Q: The target is the flagellar protein FliT from Methylicorpusculum.

Target sequence: MNAATLEQALDLTEQMLMLALQQEWEQLNQLEALQRETIQSFFNQGAVLTQNDQSLIIKINSLLDQVIALSEDQMHSLNDQMTQMKKGRAAAKAYGQGEP

Starting minibinder: MEAEEEEEEIREMRRRILRLRKALRKIEEEVLKILEEEDEPNEDKQEEFKELAQKVLDLRSYLLIFFVEYVKEIKAFREALGGDGDDDDDKKKK

Computed backbone of the complex, before any changes:
Amino acid sequence: MNAATLEQALDLTEQMLMLALQQEWEQLNQLEALQRETIQSFFNQGAVLTQNDQSLIIKINSLLDQVIALSEDQMHSLNDQMTQMKKGRAAAKAYGQGEP
Amino acid sequence: MEAEEEEEEIREMRRRILRLRKALRKIEEEVLKILEEEDEPNEDKQEEFKELAQKVLDLRSYLLIFFVEYVKEIKAFREALGGDGDDDDDKKKK
């Protein structure tokens, strides 16, 4: 029963990784809420962690680190795009495309 | 709302996300140490693990929520700078 619960969390985490790769961040956030609840439910049962539980938790953490790394990459990309837009507007202004 | 003010807000969101990522990484390292210890864990260590795991869950949730908000704000900022739509025929006549 408890091992199946962490296995459900792992399956949800793998789906979150797929959504992150597809940049479907809104759907990922909805799925994260369910994944978090599943893990909280497992811990609320108060059972002593087995070696299998520890292996599943390590794997889940590894996949979530990849999800966070993908979000950081997207954030850097979006920040670079914002910087490029500012440079383009400054250049257009300097070349007098209707500049007062 | 001025573009400079909105940009500063987006920069603050990014800084907050990066700060959360640092905090998350530190706690994740502690969690992994507890899970990989060869010594027999006692009750105090298992309770510490549960507390750290809960912090990890909370920080990840906040981080992802703030990240989605960041994406929305940058897209709105880009639209405000680049114009509102594909109806460009009116913009040139001002």

All structures and binding changes here are computed predictions, not observations. What does Phe67Leu+Tyr70Phe do in the binder's second helix?

A: It is predicted to bind far more weakly than the starting design, our reference. Leu67 loses the ring's contacts with target Trp25, Gln74 and Met75, while Phe70 lacks the hydroxyl that hydrogen-bonded to Met75's backbone. The binder shifts, and either mutation could be responsible.

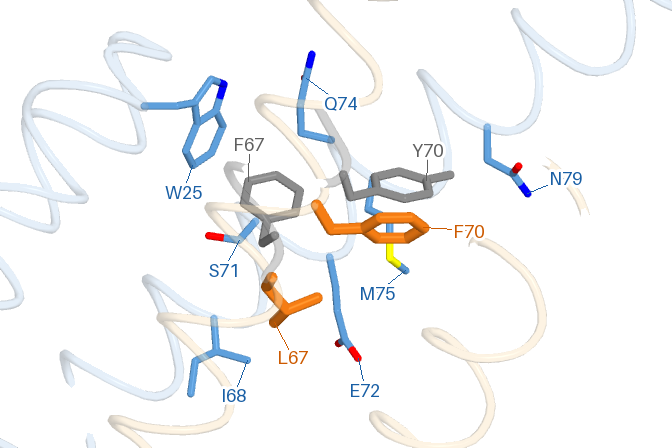
Phe67Leu+Tyr70Phe near target Trp25 and Met75, with old side chains gray, new ones orange and target residues blue. Throughout, dashed lines are the polar contacts of just the one model drawn; some don't hold up in repeat predictions, and the text doesn't count them.

Q: And Glu28Asp+Leu63Phe, one in each helix?

A: Predicted binding is about the same, so the reference stays. Phe63 keeps target Ile68 and adds Ser71, but Asp28 still puts a negative charge near target Asp65.

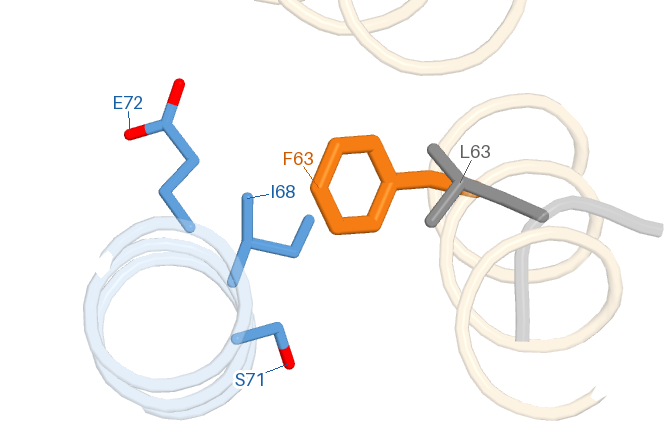
Leu63Phe beside target Ile68 and Ser71.

Q: What about Arg14Gln+Phe67Leu?

A: This design is predicted to bind much more weakly. In the first helix, Arg14 lay against target Met75 and Asn79 and hydrogen-bonded to His76; the shorter glutamine only grazes Asn79. Leu67 again loses target Trp25, and the binder moves.

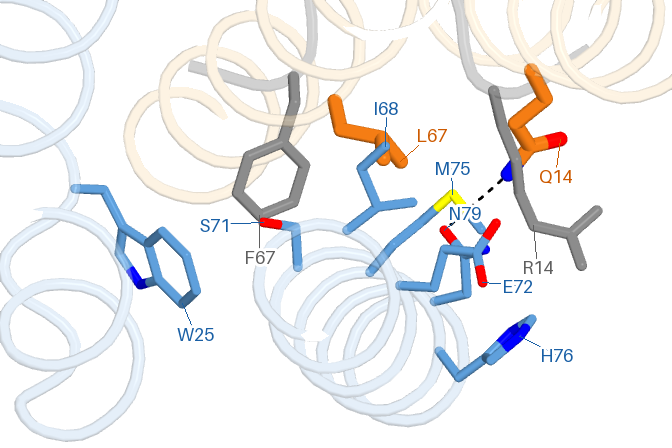
Arg14Gln+Phe67Leu near target Trp25, Met75 and His76.

Q: How does Leu64Val+Gly82Tyr fare in the second helix?

A: Far weaker binding is predicted. Binder Leu64 reached target Leu28, Glu32 and Ile68, while Gly82 only brushed Met85. Valine may be too short or tyrosine too bulky, but no reliable binding arrangement emerges to tell us.

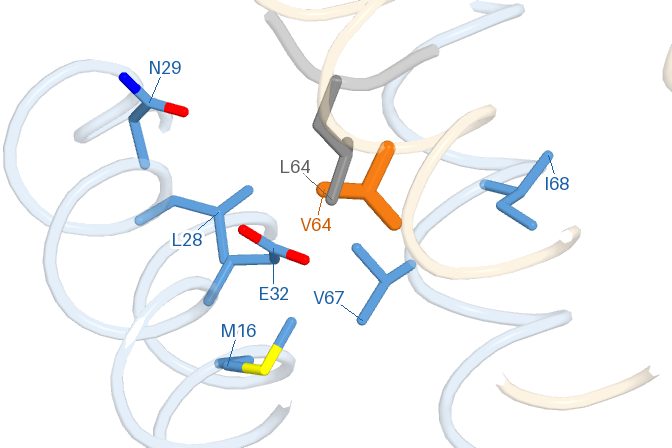
Leu64Val near target Leu28, Glu32 and Ile68.

Q: And Leu64Ala+Ile65Ala?

A: It too is predicted to bind far more weakly, with no dependable placement. Binder Ile65 hardly met target Asn29, so losing Leu64's hydrophobic bulk is the likelier cause, though unproven.

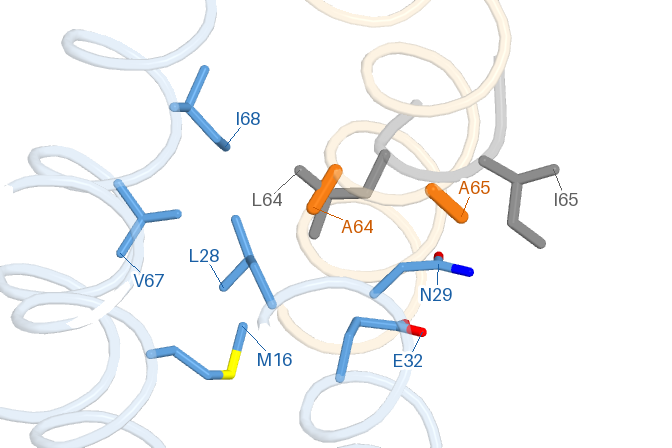
Leu64Ala+Ile65Ala near target Leu28, Asn29 and Ile68.

Q: What happens with Lys50Phe+Val68Leu, both in the second helix?

A: The prediction is much weaker binding. Position 50 leaves target Phe43 for Leu49, Asp53, Gln54 and Ile57, and Leu68 adds target Leu28 to Trp25 and Asn29. However, the binder repositions and its first helix loses contacts with target Met75, Asn79 and Met82, perhaps outweighing those gains.

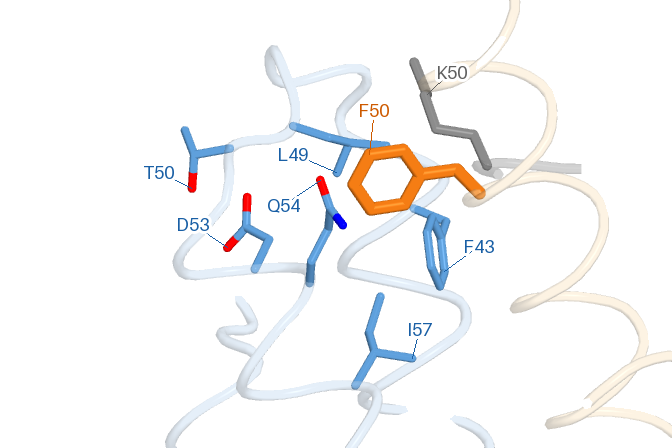
Lys50Phe near target Phe43 and Ile57, with the old binder overlaid on the new pose.

Q: And Glu7Asp+Leu64Ile?

A: This pair is predicted to bind far more weakly. Early in the first helix, Asp7 loses glutamate's salt bridge to target Lys86 and its contact with Met82. Ile64 trades target Leu28 and Ile68 for Val67, suggesting that branching pattern matters as well as size.

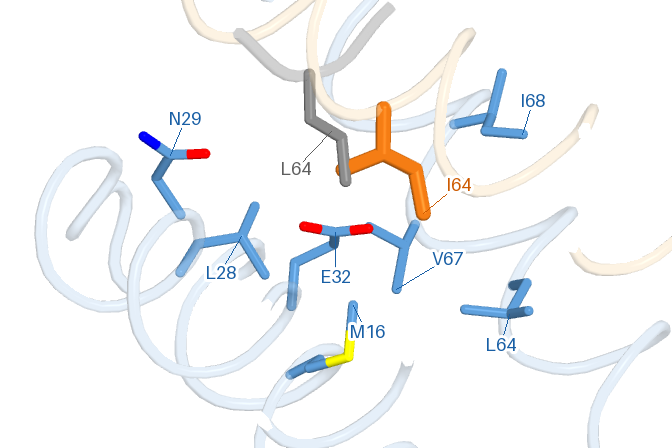
Leu64Ile among target Leu28, Glu32, Val67 and Ile68.

Q: What about Ile10Val+Arg14Lys in the first helix?

A: Predicted binding is much weaker, and the complex cannot be modelled reliably. Valine may fall short of target Met82, which Ile10 touched. Lysine keeps the charge but may not reproduce arginine's hydrogen bond to target His76.

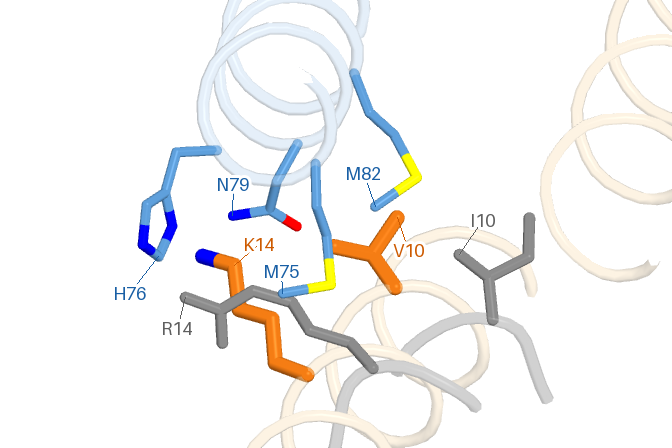
Ile10Val+Arg14Lys overlaid on the reference pose, near target His76 and Met82.

Q: And Ile10Leu+Phe67Thr?

A: It is predicted to bind more weakly. Leu10 fails to hold target Met82, and the small, polar Thr67 meets only Ser71 and Glu72, giving up Trp25 and Met75. Both mutations remove hydrophobic contact.

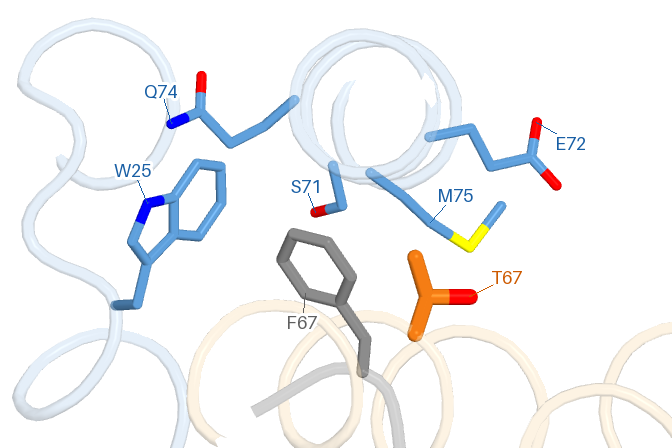
Phe67Thr near target Trp25, Ser71 and Met75.

Q: What does Val68Phe+Val71Phe do in the second helix?

A: This design is predicted to bind more tightly and becomes the reference. Val71 touched only target Leu78; its replacement also reaches Trp25, Ser71, Gln74 and Met75. Phe68 adds target Glu26 to Trp25 and Asn29. The rings probably cover nonpolar surface the valines could not, though their separate contributions are unknown.

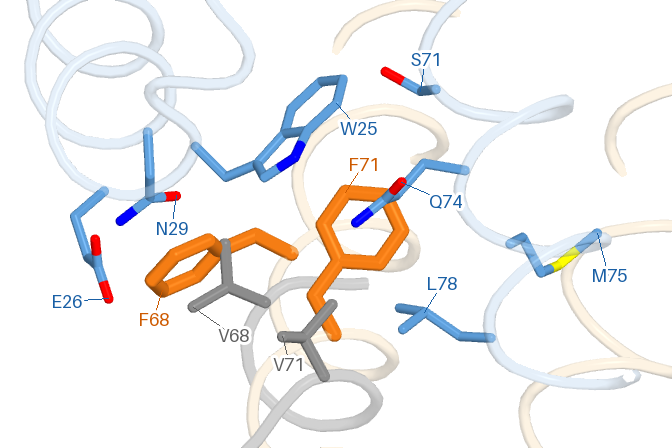
Val68Phe+Val71Phe near target Trp25, Met75 and Leu78.

Q: And Glu7Asp+Leu35Phe, both in the first helix?

A: Against the new reference, it is predicted to bind more weakly. Asp7 keeps the salt bridge to target Lys86 this time but loses Met82. Phe35, despite its size, loses leucine's contact with target Ile58.

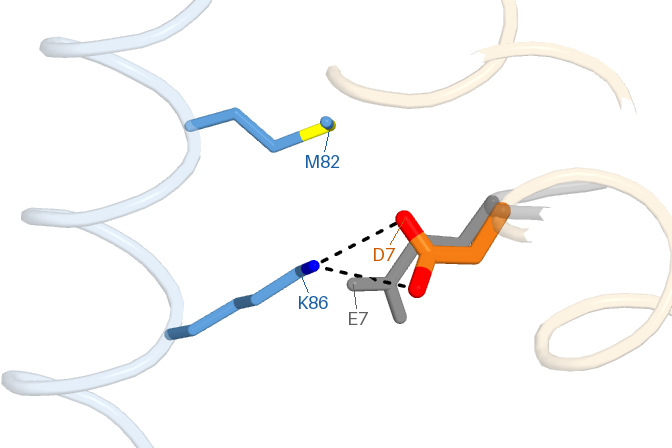
Glu7Asp beside target Met82 and Lys86.

Q: How about Glu7Phe+Arg78Gln?

A: Predicted binding is essentially unchanged, and the reference stays. Phe7 rests against target Met82 and Lys86, while binder Glu4 takes over the salt bridge, possibly compensating. Late in the second helix, Gln78 keeps target Met85 and moves its hydrogen bond from Gln81 to Leu78's backbone.

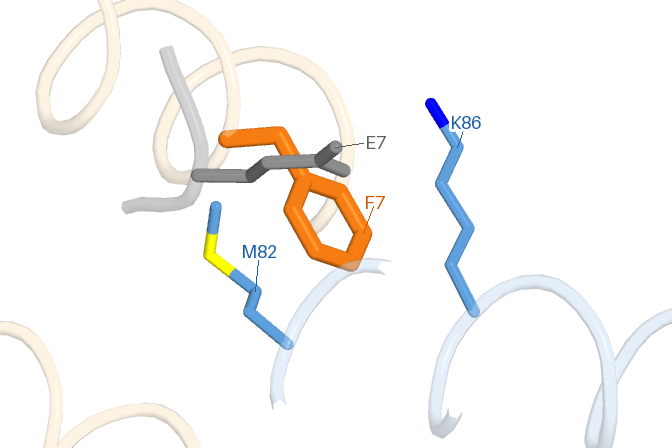
Glu7Phe beside target Met82 and Lys86.

Q: And Arg14Gln+Phe49Pro?

A: Weaker binding is predicted. Gln14 keeps target Met75 but loses Asn79. Early in the second helix, Pro49 gives up the ring's contacts with target Leu49, Gln54 and Ile57, and proline may also disturb the helix.

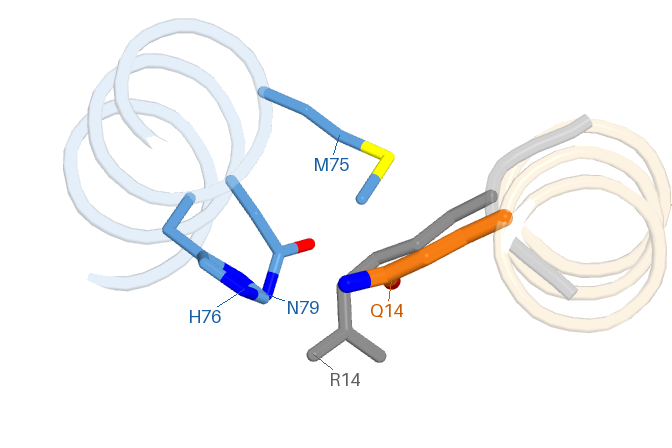
Arg14Gln near target Met75 and Asn79.

Q: What about Arg21Phe+Ile65Val?

A: It is predicted to bind far more weakly. Phe21, in the first helix, still touches target Ile68 and Glu72 but cannot form arginine's salt bridge to Glu72. Binder Ile17 and Leu18 also lose target Met75. Position 65 is marginal before and after, so position 21 is the likelier cause.

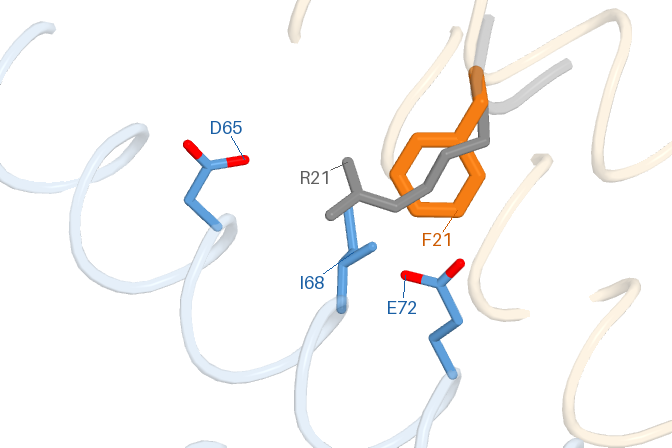
Arg21Phe near target Ile68 and Glu72.

Q: And Val56Ala+Arg78Phe in the second helix?

A: The pair is predicted to bind more tightly and becomes the reference. Phe78 gives up a hydrogen bond to target Gln81 but lies against Leu78, Gln81, Met82 and Met85, a largely nonpolar patch suited to a ring. Val56 only skimmed target Asn61 and Ala56 makes no lasting contact, so Phe78 plausibly drives the gain, though it is never tried alone.

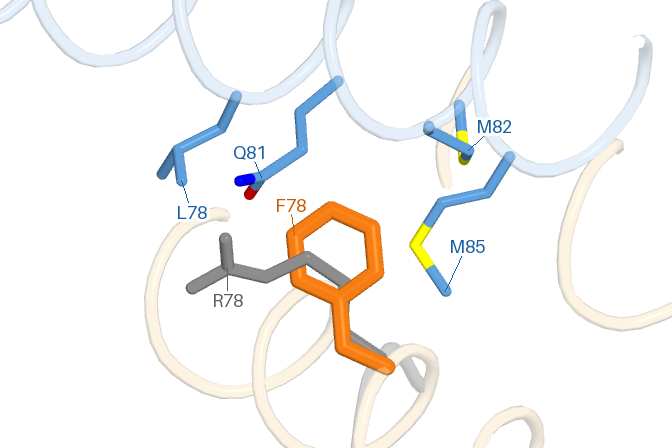
Arg78Phe among target Leu78, Gln81, Met82 and Met85.

Q: What does Gln46Leu+Phe67Leu do?

A: Predicted binding stays about level, so neither mutation is kept. Near the start of the second helix, Leu46 swaps a hydrogen bond to target Leu49's backbone for contacts with Thr50 and Gln54. Leu67 loses target Ile68 but retains Ser71, Glu72 and Met75. Unlike the earlier Leu67 designs, this one has Phe71 covering target Trp25, which may explain the tolerance.

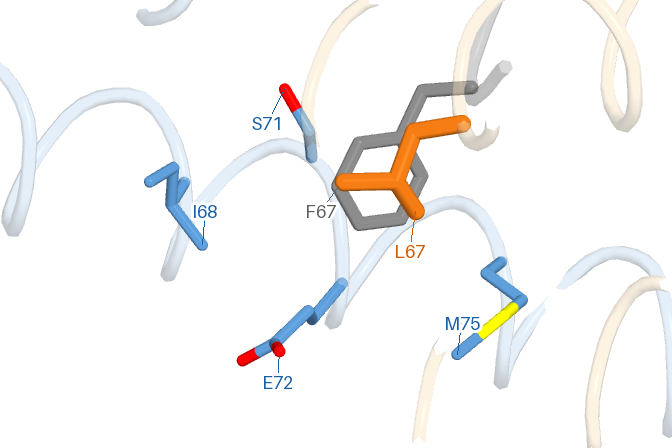
Phe67Leu near target Ile68, Ser71, Glu72 and Met75.

Q: And Gln46Leu+Arg60Lys?

A: No clear change in binding is predicted, and the reference stands. Leu46 again trades its hydrogen bond for contact with target Gln54. Midway along the second helix, Lys60 preserves arginine's hydrogen bonding to target Asn61, its salt bridge to Asp65 and its contacts with Leu64 and Ile68.

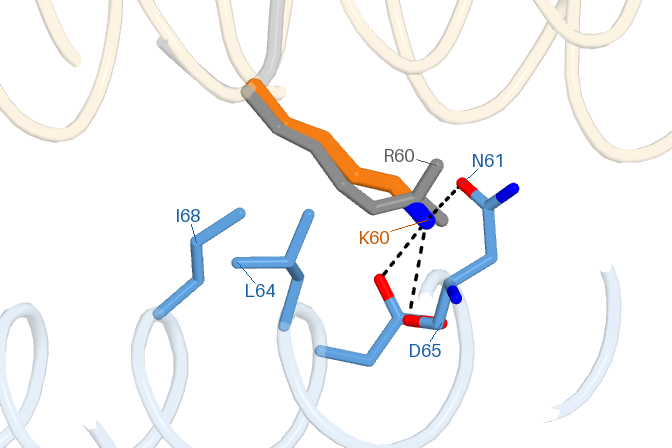
Arg60Lys near target Asn61 and Asp65.

Q: What about Ala53Leu+Arg60Leu?

A: This design is predicted to bind more weakly. In the second helix, position 53 goes from brushing target Ile57 to contacting Ile39 and Phe43, but Leu60 cannot make the polar links to Asn61 and Asp65. The binder shifts, and its Glu7 loses target Met82 and Lys86. Either added bulk or lost charge could be responsible.

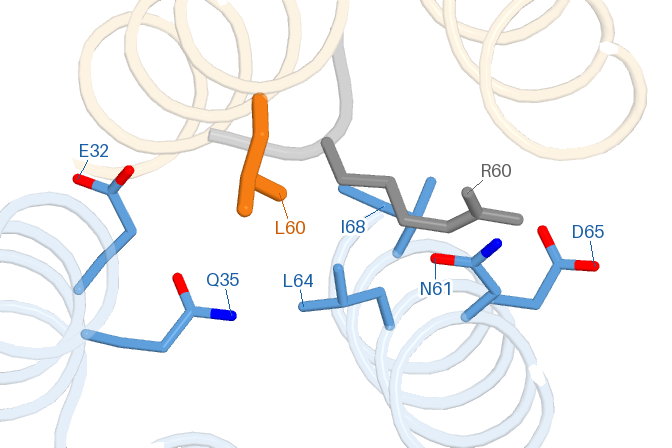
Arg60Leu near target Glu32, Asn61 and Asp65.

Q: Which design is best overall?

A: The one carrying Val56Ala+Val68Phe+Val71Phe+Arg78Phe, which is predicted to bind more tightly than the start.

Final sequence: MEAEEEEEEIREMRRRILRLRKALRKIEEEVLKILEEEDEPNEDKQEEFKELAQKALDLRSYLLIFFFEYFKEIKAFFEALGGDGDDDDDKKKK

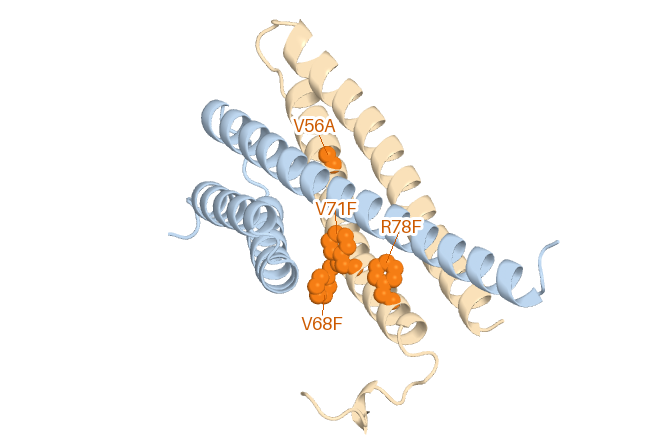
The final complex, with the target pale blue, the binder pale orange and mutated side chains as orange spheres.

Q: What does this target want from a binder?

A: The predictions favor broad hydrophobic coverage from the second helix: phenylalanines at 68 and 71 around target Trp25, and at 78 against Met82 and Met85. They favor keeping Leu64 by target Ile68, Phe49 by Ile57, and Ile10 by Met82. Position 67 suits phenylalanine, with leucine tolerated in a design that already has the added rings.

Polar contacts appear to matter too: Arg14 by target Asn79, Arg21 paired with Glu72, and arginine or lysine at 60 facing Asn61 and Asp65.

The predictions argue against shortening or reshaping Leu64, removing the positive charges at 21 or 60, and placing aspartate at 7 or proline at 49. Added bulk is no guarantee, as designs enlarging 35, 50 or 53 show. Since every design changes two residues, these single-position preferences remain inferences.